Scientist: The target is a cytochrome c, mono- and diheme variant type, from Cytophagales.

Target sequence: MKNKKFLYSIFLISIILFSCGSYEEFKNAATENYSDEKMQKYAKYMIQGKQLYTTHCSNCHQENGDGLGKLFPPLAKADYMLADVPRSICTIKNGLKGEIEVNGKTYNQAMPSLNRLTNLEIAEISTYIYNSWGNEKGMIELETVEESLFSCQ

Starting binder, our first reference: MEEIIIIIQIIQVLISAKRLRIQIKNVDEDRRYQRRRPRRHQEVDQQLIQQLLRQLIFDIIILILLILN

Structure prediction before any mutation:
Amino acid sequence: MKNKKFLYSIFLISIILFSCGSYEEFKNAATENYSDEKMQKYAKYMIQGKQLYTTHCSNCHQENGDGLGKLFPPLAKADYMLADVPRSICTIKNGLKGEIEVNGKTYNQAMPSLNRLTNLEIAEISTYIYNSWGNEKGMIELETVEESLFSCQ
Amino acid sequence: MEEIIIIIQIIQVLISAKRLRIQIKNVDEDRRYQRRRPRRHQEVDQQLIQQLLRQLIFDIIILILLILN
């Protein structure tokens, strides 16, 4: 009886820890139908993308994606970004100049090019920003990045 | 009842092993696509491998405990 209760407790702990490996925190409506293999690749992109975002993007767009006042637009639920995935990919690679409107507010601060990022790194950053802070676009695949960058020019 | 629990734990070990194999495959694909990845990118991939390895070892230990008792 004591051993049986102890075994059930250990087994329940095992189930809880096993569920942590399912990447539930990254799931959203766009990833609902992903296979286990695709879900794991997507989760890897999210984890790598967060690290890249912290290094290259968060100083301006902030860790919460809200941007900074009138200088830097939000990425969290940002209509400008959500409307055009290829444009955002091009913006990361080539930068952005000129006036834009994001969520009804005008921004005119130039965004520098990150042209040293590889296509893989752009896919990882893009996946992170499109699936964080309430955004739910699903994985931005390497092929999408390659196609988008070809059309920038 | 106990037999069902052991079967479930065996399945968890198999899934944990599959998760580890998929991560190793994903890292190998990244290496072939982009041979010169930044050190931090490589470190994050290795941290994910270590996490999955620890999970697999833990699941195996739990299975052994269930069988021995």

The structures and every effect on binding discussed here are computed, coming from a structure prediction model's scoring of the interface, not from measurement.

Scientist: The first candidate makes two swaps in the binder, Gln12→Lys on helix 1 and Phe58→Ser on helix 2. How does it fare?

Colleague: The modelled interface deteriorates sharply, and the model no longer finds a placement it trusts. In the reference, Gln12 hydrogen-bonds to the target's Ser14 and lies against Phe18, while Phe58 covers Ser14 and Leu17. The swaps bring a charge and a small polar group to a largely greasy patch, which probably hurts, but the pair can't be separated. The reference stays.

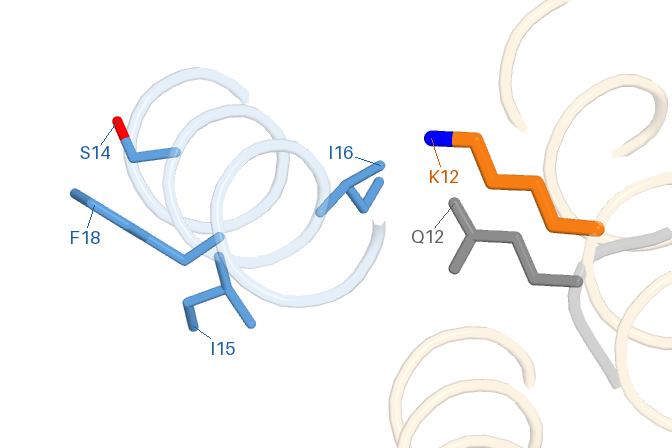
Close-up of Gln12→Lys, old side chain gray and new one orange, with the target's Ser14, Ile15, Ile16 and Phe18 in blue. Here and below, any dashes link polar atoms that lie close in one sampled model; the text follows the consensus of the predictions, so the two can differ.

Scientist: What about Gln9→Val with Glu29→Ile, both on helix 1?

Colleague: Predicted affinity falls steeply, again without a dependable pose. Gln9 hydrogen-bonds to the target's Ser14, and valine cannot replace that bond. Glu29 only grazes Lys41, so the lost hydrogen bond may matter more, though nothing here isolates it. The reference is unchanged.

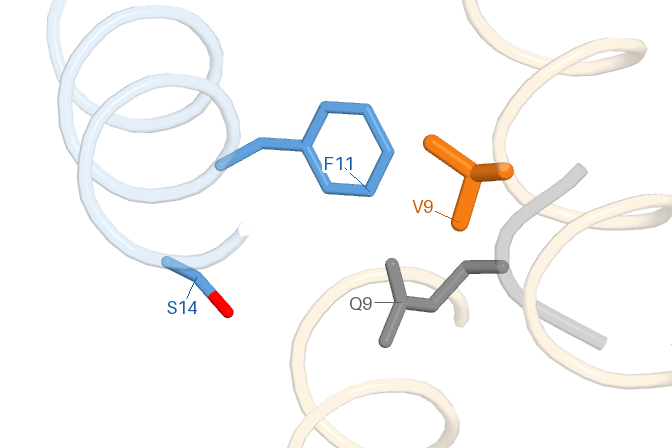
Close-up of Gln9→Val beside the target's Phe11 and Ser14.

Scientist: Now a single swap, Tyr33→Glu, near the end of helix 1.

Colleague: It is a far poorer predicted binder, with no reliable placement. Tyr33 rests on the target's Leu120 and Leu142 and hydrogen-bonds to Glu146. Glutamate gives up the aromatic ring and brings a negative charge towards another one, a likely reason for the collapse. With only one swap made, the loss belongs to this position. We keep the reference.

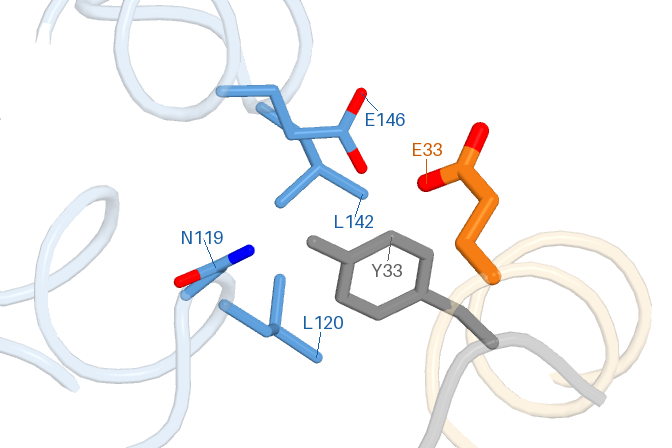
Close-up of Tyr33→Glu with the target's Asn119, Leu120, Leu142 and Glu146.

Scientist: Next come Ile5→Leu, early in helix 1, and Val44→Ala, on helix 2.

Colleague: The modelled interaction gets much weaker, and the pose is lost. Ile5 sits against the target's Tyr8 and Phe11, and Val44 against Gln48. Alanine offers less surface to Gln48, but leucine is as greasy as isoleucine, so the contacts don't account for so large a drop. Neither swap can be blamed alone, and the reference holds.

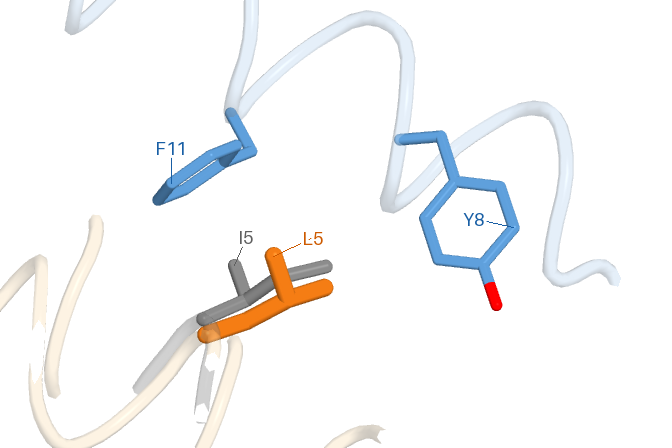
Close-up of Ile5→Leu with the target's Tyr8 and Phe11.

Scientist: And Ile5→Met, on its own?

Colleague: The modelled interface improves, so this candidate becomes the reference. Met5 still lies on Tyr8 and Phe11, as Ile5 did. Methionine's longer, more flexible side chain may suit these two aromatic residues, though the contact list there is the same. Away from the swap, the binder's Gln34 gains a hydrogen bond to the target's Thr118.

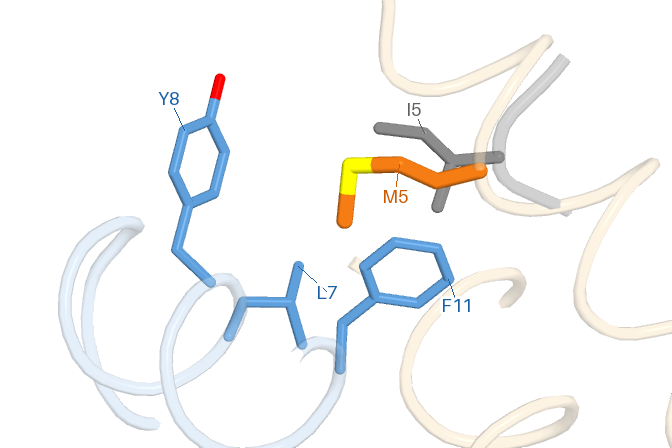
Close-up of Ile5→Met with the target's Leu7, Tyr8 and Phe11.

Scientist: Starting from the Met5 reference, take Asn26→Leu on helix 1 together with Arg35→Gly in the loop between the helices.

Colleague: It is a better predicted binder, and both swaps are carried forward. Asn26 touches the target's Lys41 and Lys44; Leu26 keeps both and adds Gln40. A plausible reason is that leucine covers the carbon chains of those lysines better than a polar residue does. Position 35 has no steady contact before or after, but its share can't be ruled out. The gain comes even though the binder's Glu29 loses its salt bridge with Lys41.

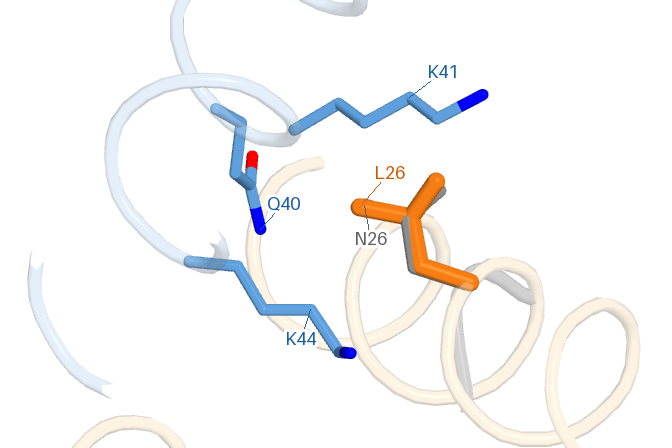
Close-up of Asn26→Leu with the target's Gln40, Lys41 and Lys44.

Scientist: On that new reference, what do Lys25→Leu, on helix 1, and Pro38→Glu, in the loop, do?

Colleague: Predicted affinity drops heavily. Lys25 forms a salt bridge with the target's Glu37, and Leu25 makes no steady contact at all. Pro38 merely brushes Glu121, and Glu38 loses even that. The binder's His41 also lets go of Glu124. Losing a positive charge opposite an acid, and adding a negative one near another, both look unfavorable, but the two effects are tangled together. The reference remains.

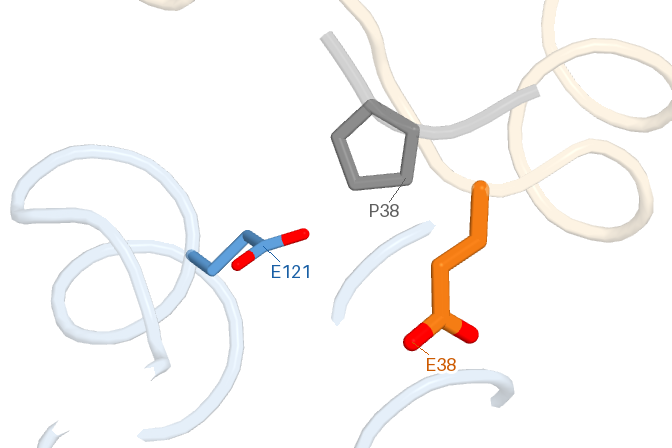
Close-up of Pro38→Glu with the target's Glu121.

Scientist: Ile62→Val, towards the end of helix 2?

Colleague: The modelled interaction holds level. Val62 touches the target's Ile10 and Ser14 just as Ile62 does, so the slightly smaller greasy side chain seems to be enough. Small changes around Arg19 and Arg40 of the binder bring no net benefit. The swap isn't adopted.

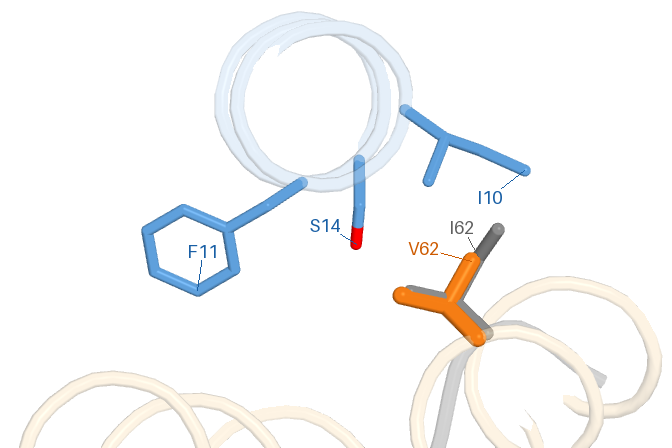
Close-up of Ile62→Val with the target's Ile10, Phe11 and Ser14.

Scientist: Then Gln12→Met and Ile22→Thr, both on helix 1.

Colleague: Predicted affinity is about the same. Met12 gives up the hydrogen bond to Ser14 but lies against Ser14, Ile15 and Phe18, and Thr22 keeps Ile22's contacts with Glu37 and Gln40. Greasy contact may make up for the lost hydrogen bond at position 12. The reference stands.

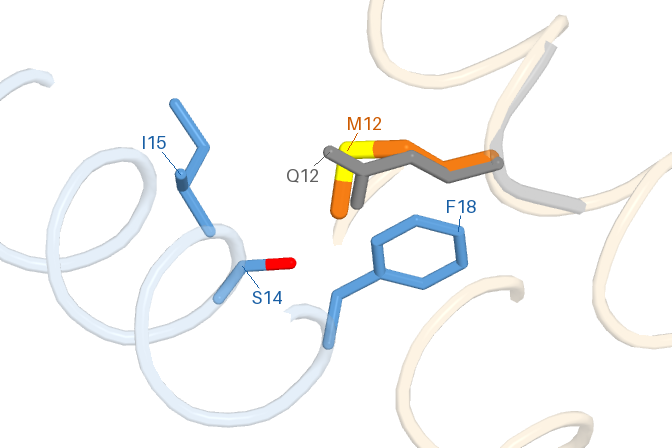
Close-up of Gln12→Met with the target's Ser14, Ile15 and Phe18.

Scientist: How does Ile15→Glu, in the middle of helix 1, compare?

Colleague: The modelled interface neither gains nor loses appreciably. Glu15 still lies on the target's Phe18, as Ile15 does, but now has a like charge, Asp36, nearby. One might expect a penalty; perhaps the retained contact with Phe18 offsets it. The reference carries on.

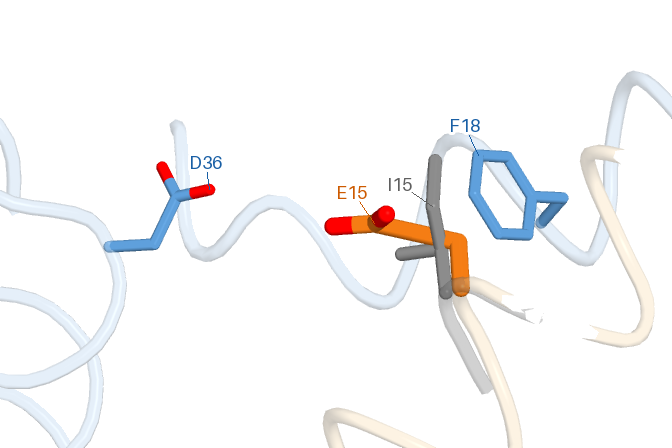
Close-up of Ile15→Glu with the target's Phe18 and Asp36.

Scientist: Lys25→Arg on helix 1, paired with Val44→Ile on helix 2?

Colleague: As a predicted binder it matches the reference, which we keep. Arg25 preserves the salt bridge with the target's Glu37, as expected when one positive residue replaces another. Ile44 stays on Gln48 and reaches Gln51 as well, without a visible payoff.

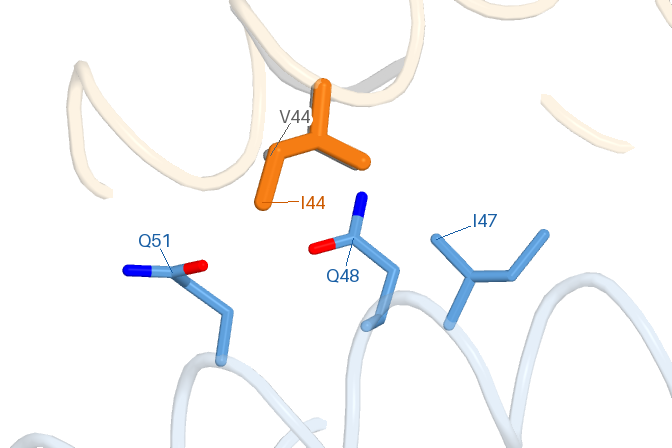
Close-up of Val44→Ile with the target's Ile47, Gln48 and Gln51.

Scientist: Arg40→Gln, at the start of helix 2?

Colleague: The modelled interaction is essentially unchanged. Arg40 lies on the target's Gln51 and hydrogen-bonds to Thr55, whereas Gln40 hardly reaches either. Since so much contact fades at no clear cost, Arg40 probably contributes little to the predicted strength. The reference keeps its arginine.

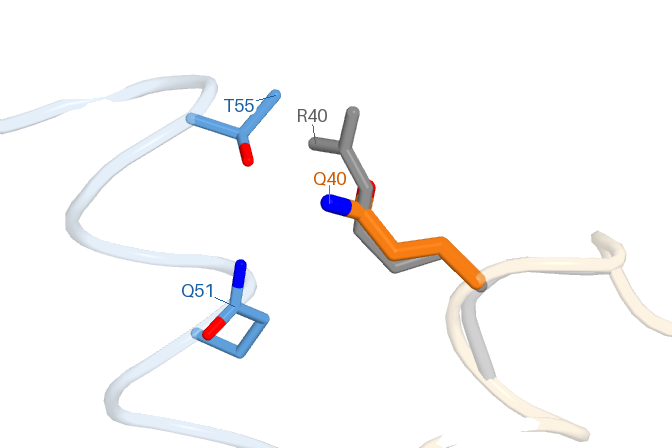
Close-up of Arg40→Gln with the target's Gln51 and Thr55.

Scientist: Leu48→Tyr, further along helix 2?

Colleague: The modelled interface deteriorates, though the pose survives. Leu48 sits against the target's Ile47. Tyr48 leaves it for Tyr23, which it both touches and hydrogen-bonds. Trading a greasy contact for a partly polar one seems a poor exchange here. The binder's Arg19 also loses its hydrogen bond to the backbone of Gly21. We stay with the reference.

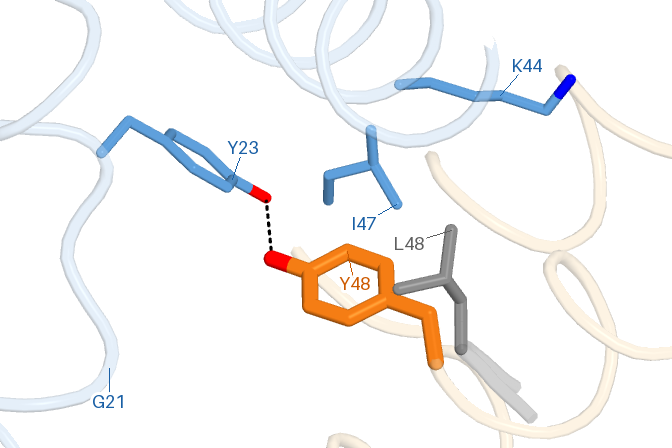
Close-up of Leu48→Tyr with the target's Gly21, Tyr23, Lys44 and Ile47.

Scientist: Val44→His on helix 2, together with Asn69→Tyr at the very end of the chain?

Colleague: It is a much poorer predicted binder. Locally, little looks wrong: His44 stays on the target's Gln48 and adds a hydrogen bond to it, while Tyr69 keeps Leu7 but loses Lys2. The damage shows elsewhere, as the binder's Leu26 loses Gln40 and Lys44, and Asp30 loses Leu120. The contacts don't reveal which swap is responsible. The reference survives.

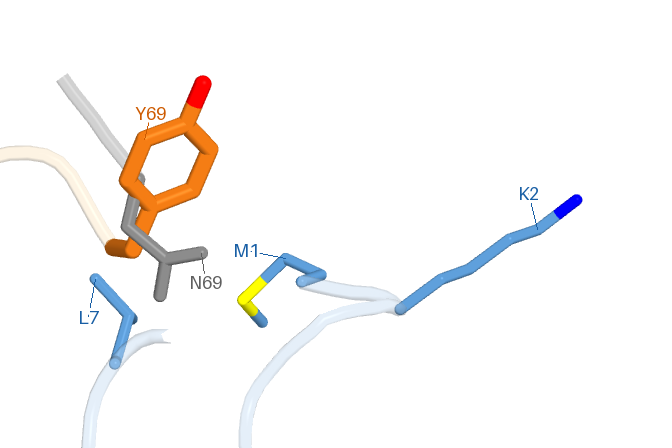
Close-up of Asn69→Tyr with the target's Met1, Lys2 and Leu7.

Scientist: Val44→Ile again, this time alone?

Colleague: Predicted affinity barely moves. Ile44 again touches Gln48 and Gln51, agreeing with its earlier result beside Arg25. The extra contact with Gln51 apparently adds little, and Val44 remains in the reference.

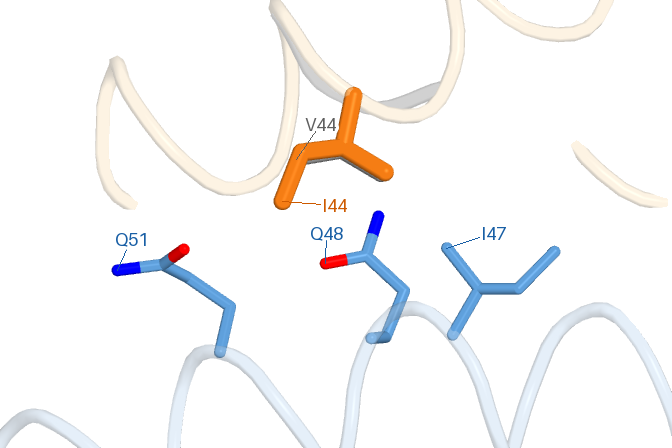
Close-up of Val44→Ile, made alone, with the target's Ile47, Gln48 and Gln51.

Scientist: Met5→Ile and Leu26→Gln, both on helix 1?

Colleague: The modelled interaction becomes far weaker. Ile5 still touches Tyr8 and Phe11, but Gln26 keeps only Lys41, losing Gln40 and Lys44. The binder's Tyr33 also loses Asn119, and Gln34 its hydrogen bond to Thr118. A polar side chain at position 26 probably covers the lysines less well, yet the swaps came together and the blame stays shared. The reference is retained.

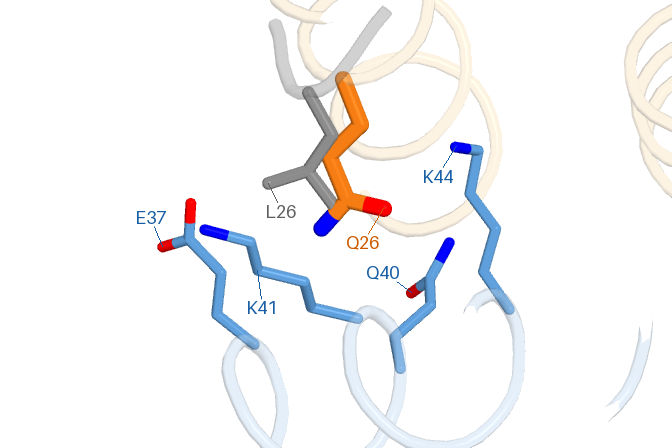
Close-up of Leu26→Gln with the target's Glu37, Gln40, Lys41 and Lys44.

Scientist: Ile15→Thr?

Colleague: The modelled interface stays on a par with the reference, which is kept. Thr15 still rests on Phe18. Isoleucine, glutamate and threonine all keep that contact, which may be why this position is so tolerant.

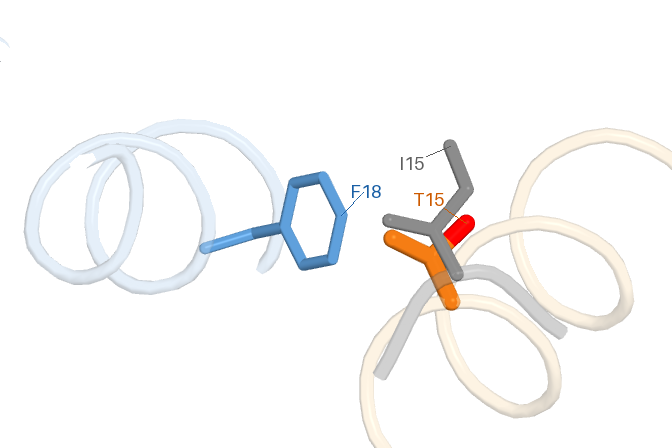
Close-up of Ile15→Thr with the target's Phe18.

Scientist: And Ile22→Thr by itself?

Colleague: No real change in predicted strength. Thr22 touches Glu37 and Gln40 as Ile22 does, so the smaller, more polar side chain appears sufficient. The binder's Arg40 loses its hydrogen bond to Thr55, again at no evident cost. The reference is not replaced.

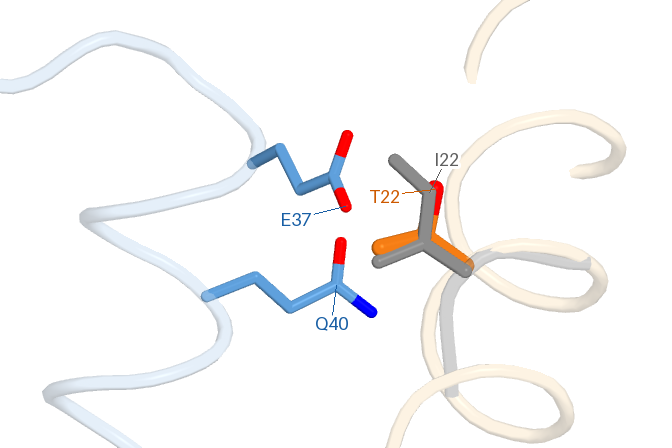
Close-up of Ile22→Thr with the target's Glu37 and Gln40.

Scientist: Which design comes out on top overall?

Colleague: The reference carrying Ile5→Met, Asn26→Leu and Arg35→Gly, which is a better predicted binder than the starting design.

Final binder sequence: MEEIMIIIQIIQVLISAKRLRIQIKLVDEDRRYQGRRPRRHQEVDQQLIQQLLRQLIFDIIILILLILN

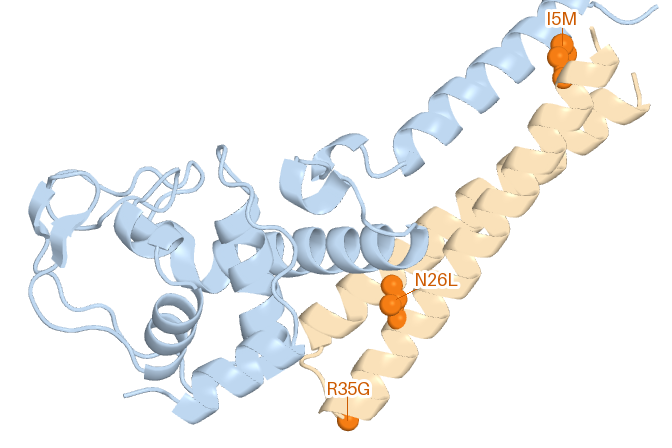
The whole final complex, target pale blue and binder pale orange, with the side chains that differ from the start as orange spheres.

Scientist: So what does this target want from a binder?

Colleague: On helix 1, the predictions favor methionine at position 5, against Tyr8 and Phe11, and a tyrosine at 33, against Leu120 and Leu142; glutamate there is costly. They also favor leucine at 26, over Gln40, Lys41 and Lys44, although its gain arrived with Gly35. At 25, a positive residue facing Glu37 looks wise, since arginine works as well as lysine; leucine was tried only alongside Glu38.

On helix 2, leucine at 48, against Ile47, is favored over tyrosine. Phe58 and, back on helix 1, Gln9 are worth keeping, though each was changed only within a failing pair.

Scientist: Where is there freedom?

Colleague: Positions 15, 22, 40 and 62 accept the single swaps tried, with little predicted effect. Position 44 accepts isoleucine; alanine and histidine appear only in failing pairs. Position 12 seems to accept methionine, while lysine is suspect. Above all, the predictions advise against putting acids near the target's Glu146 or Glu121, or giving up greasy cover over its first helix. Extra contacts alone are no guarantee of a stronger predicted interface.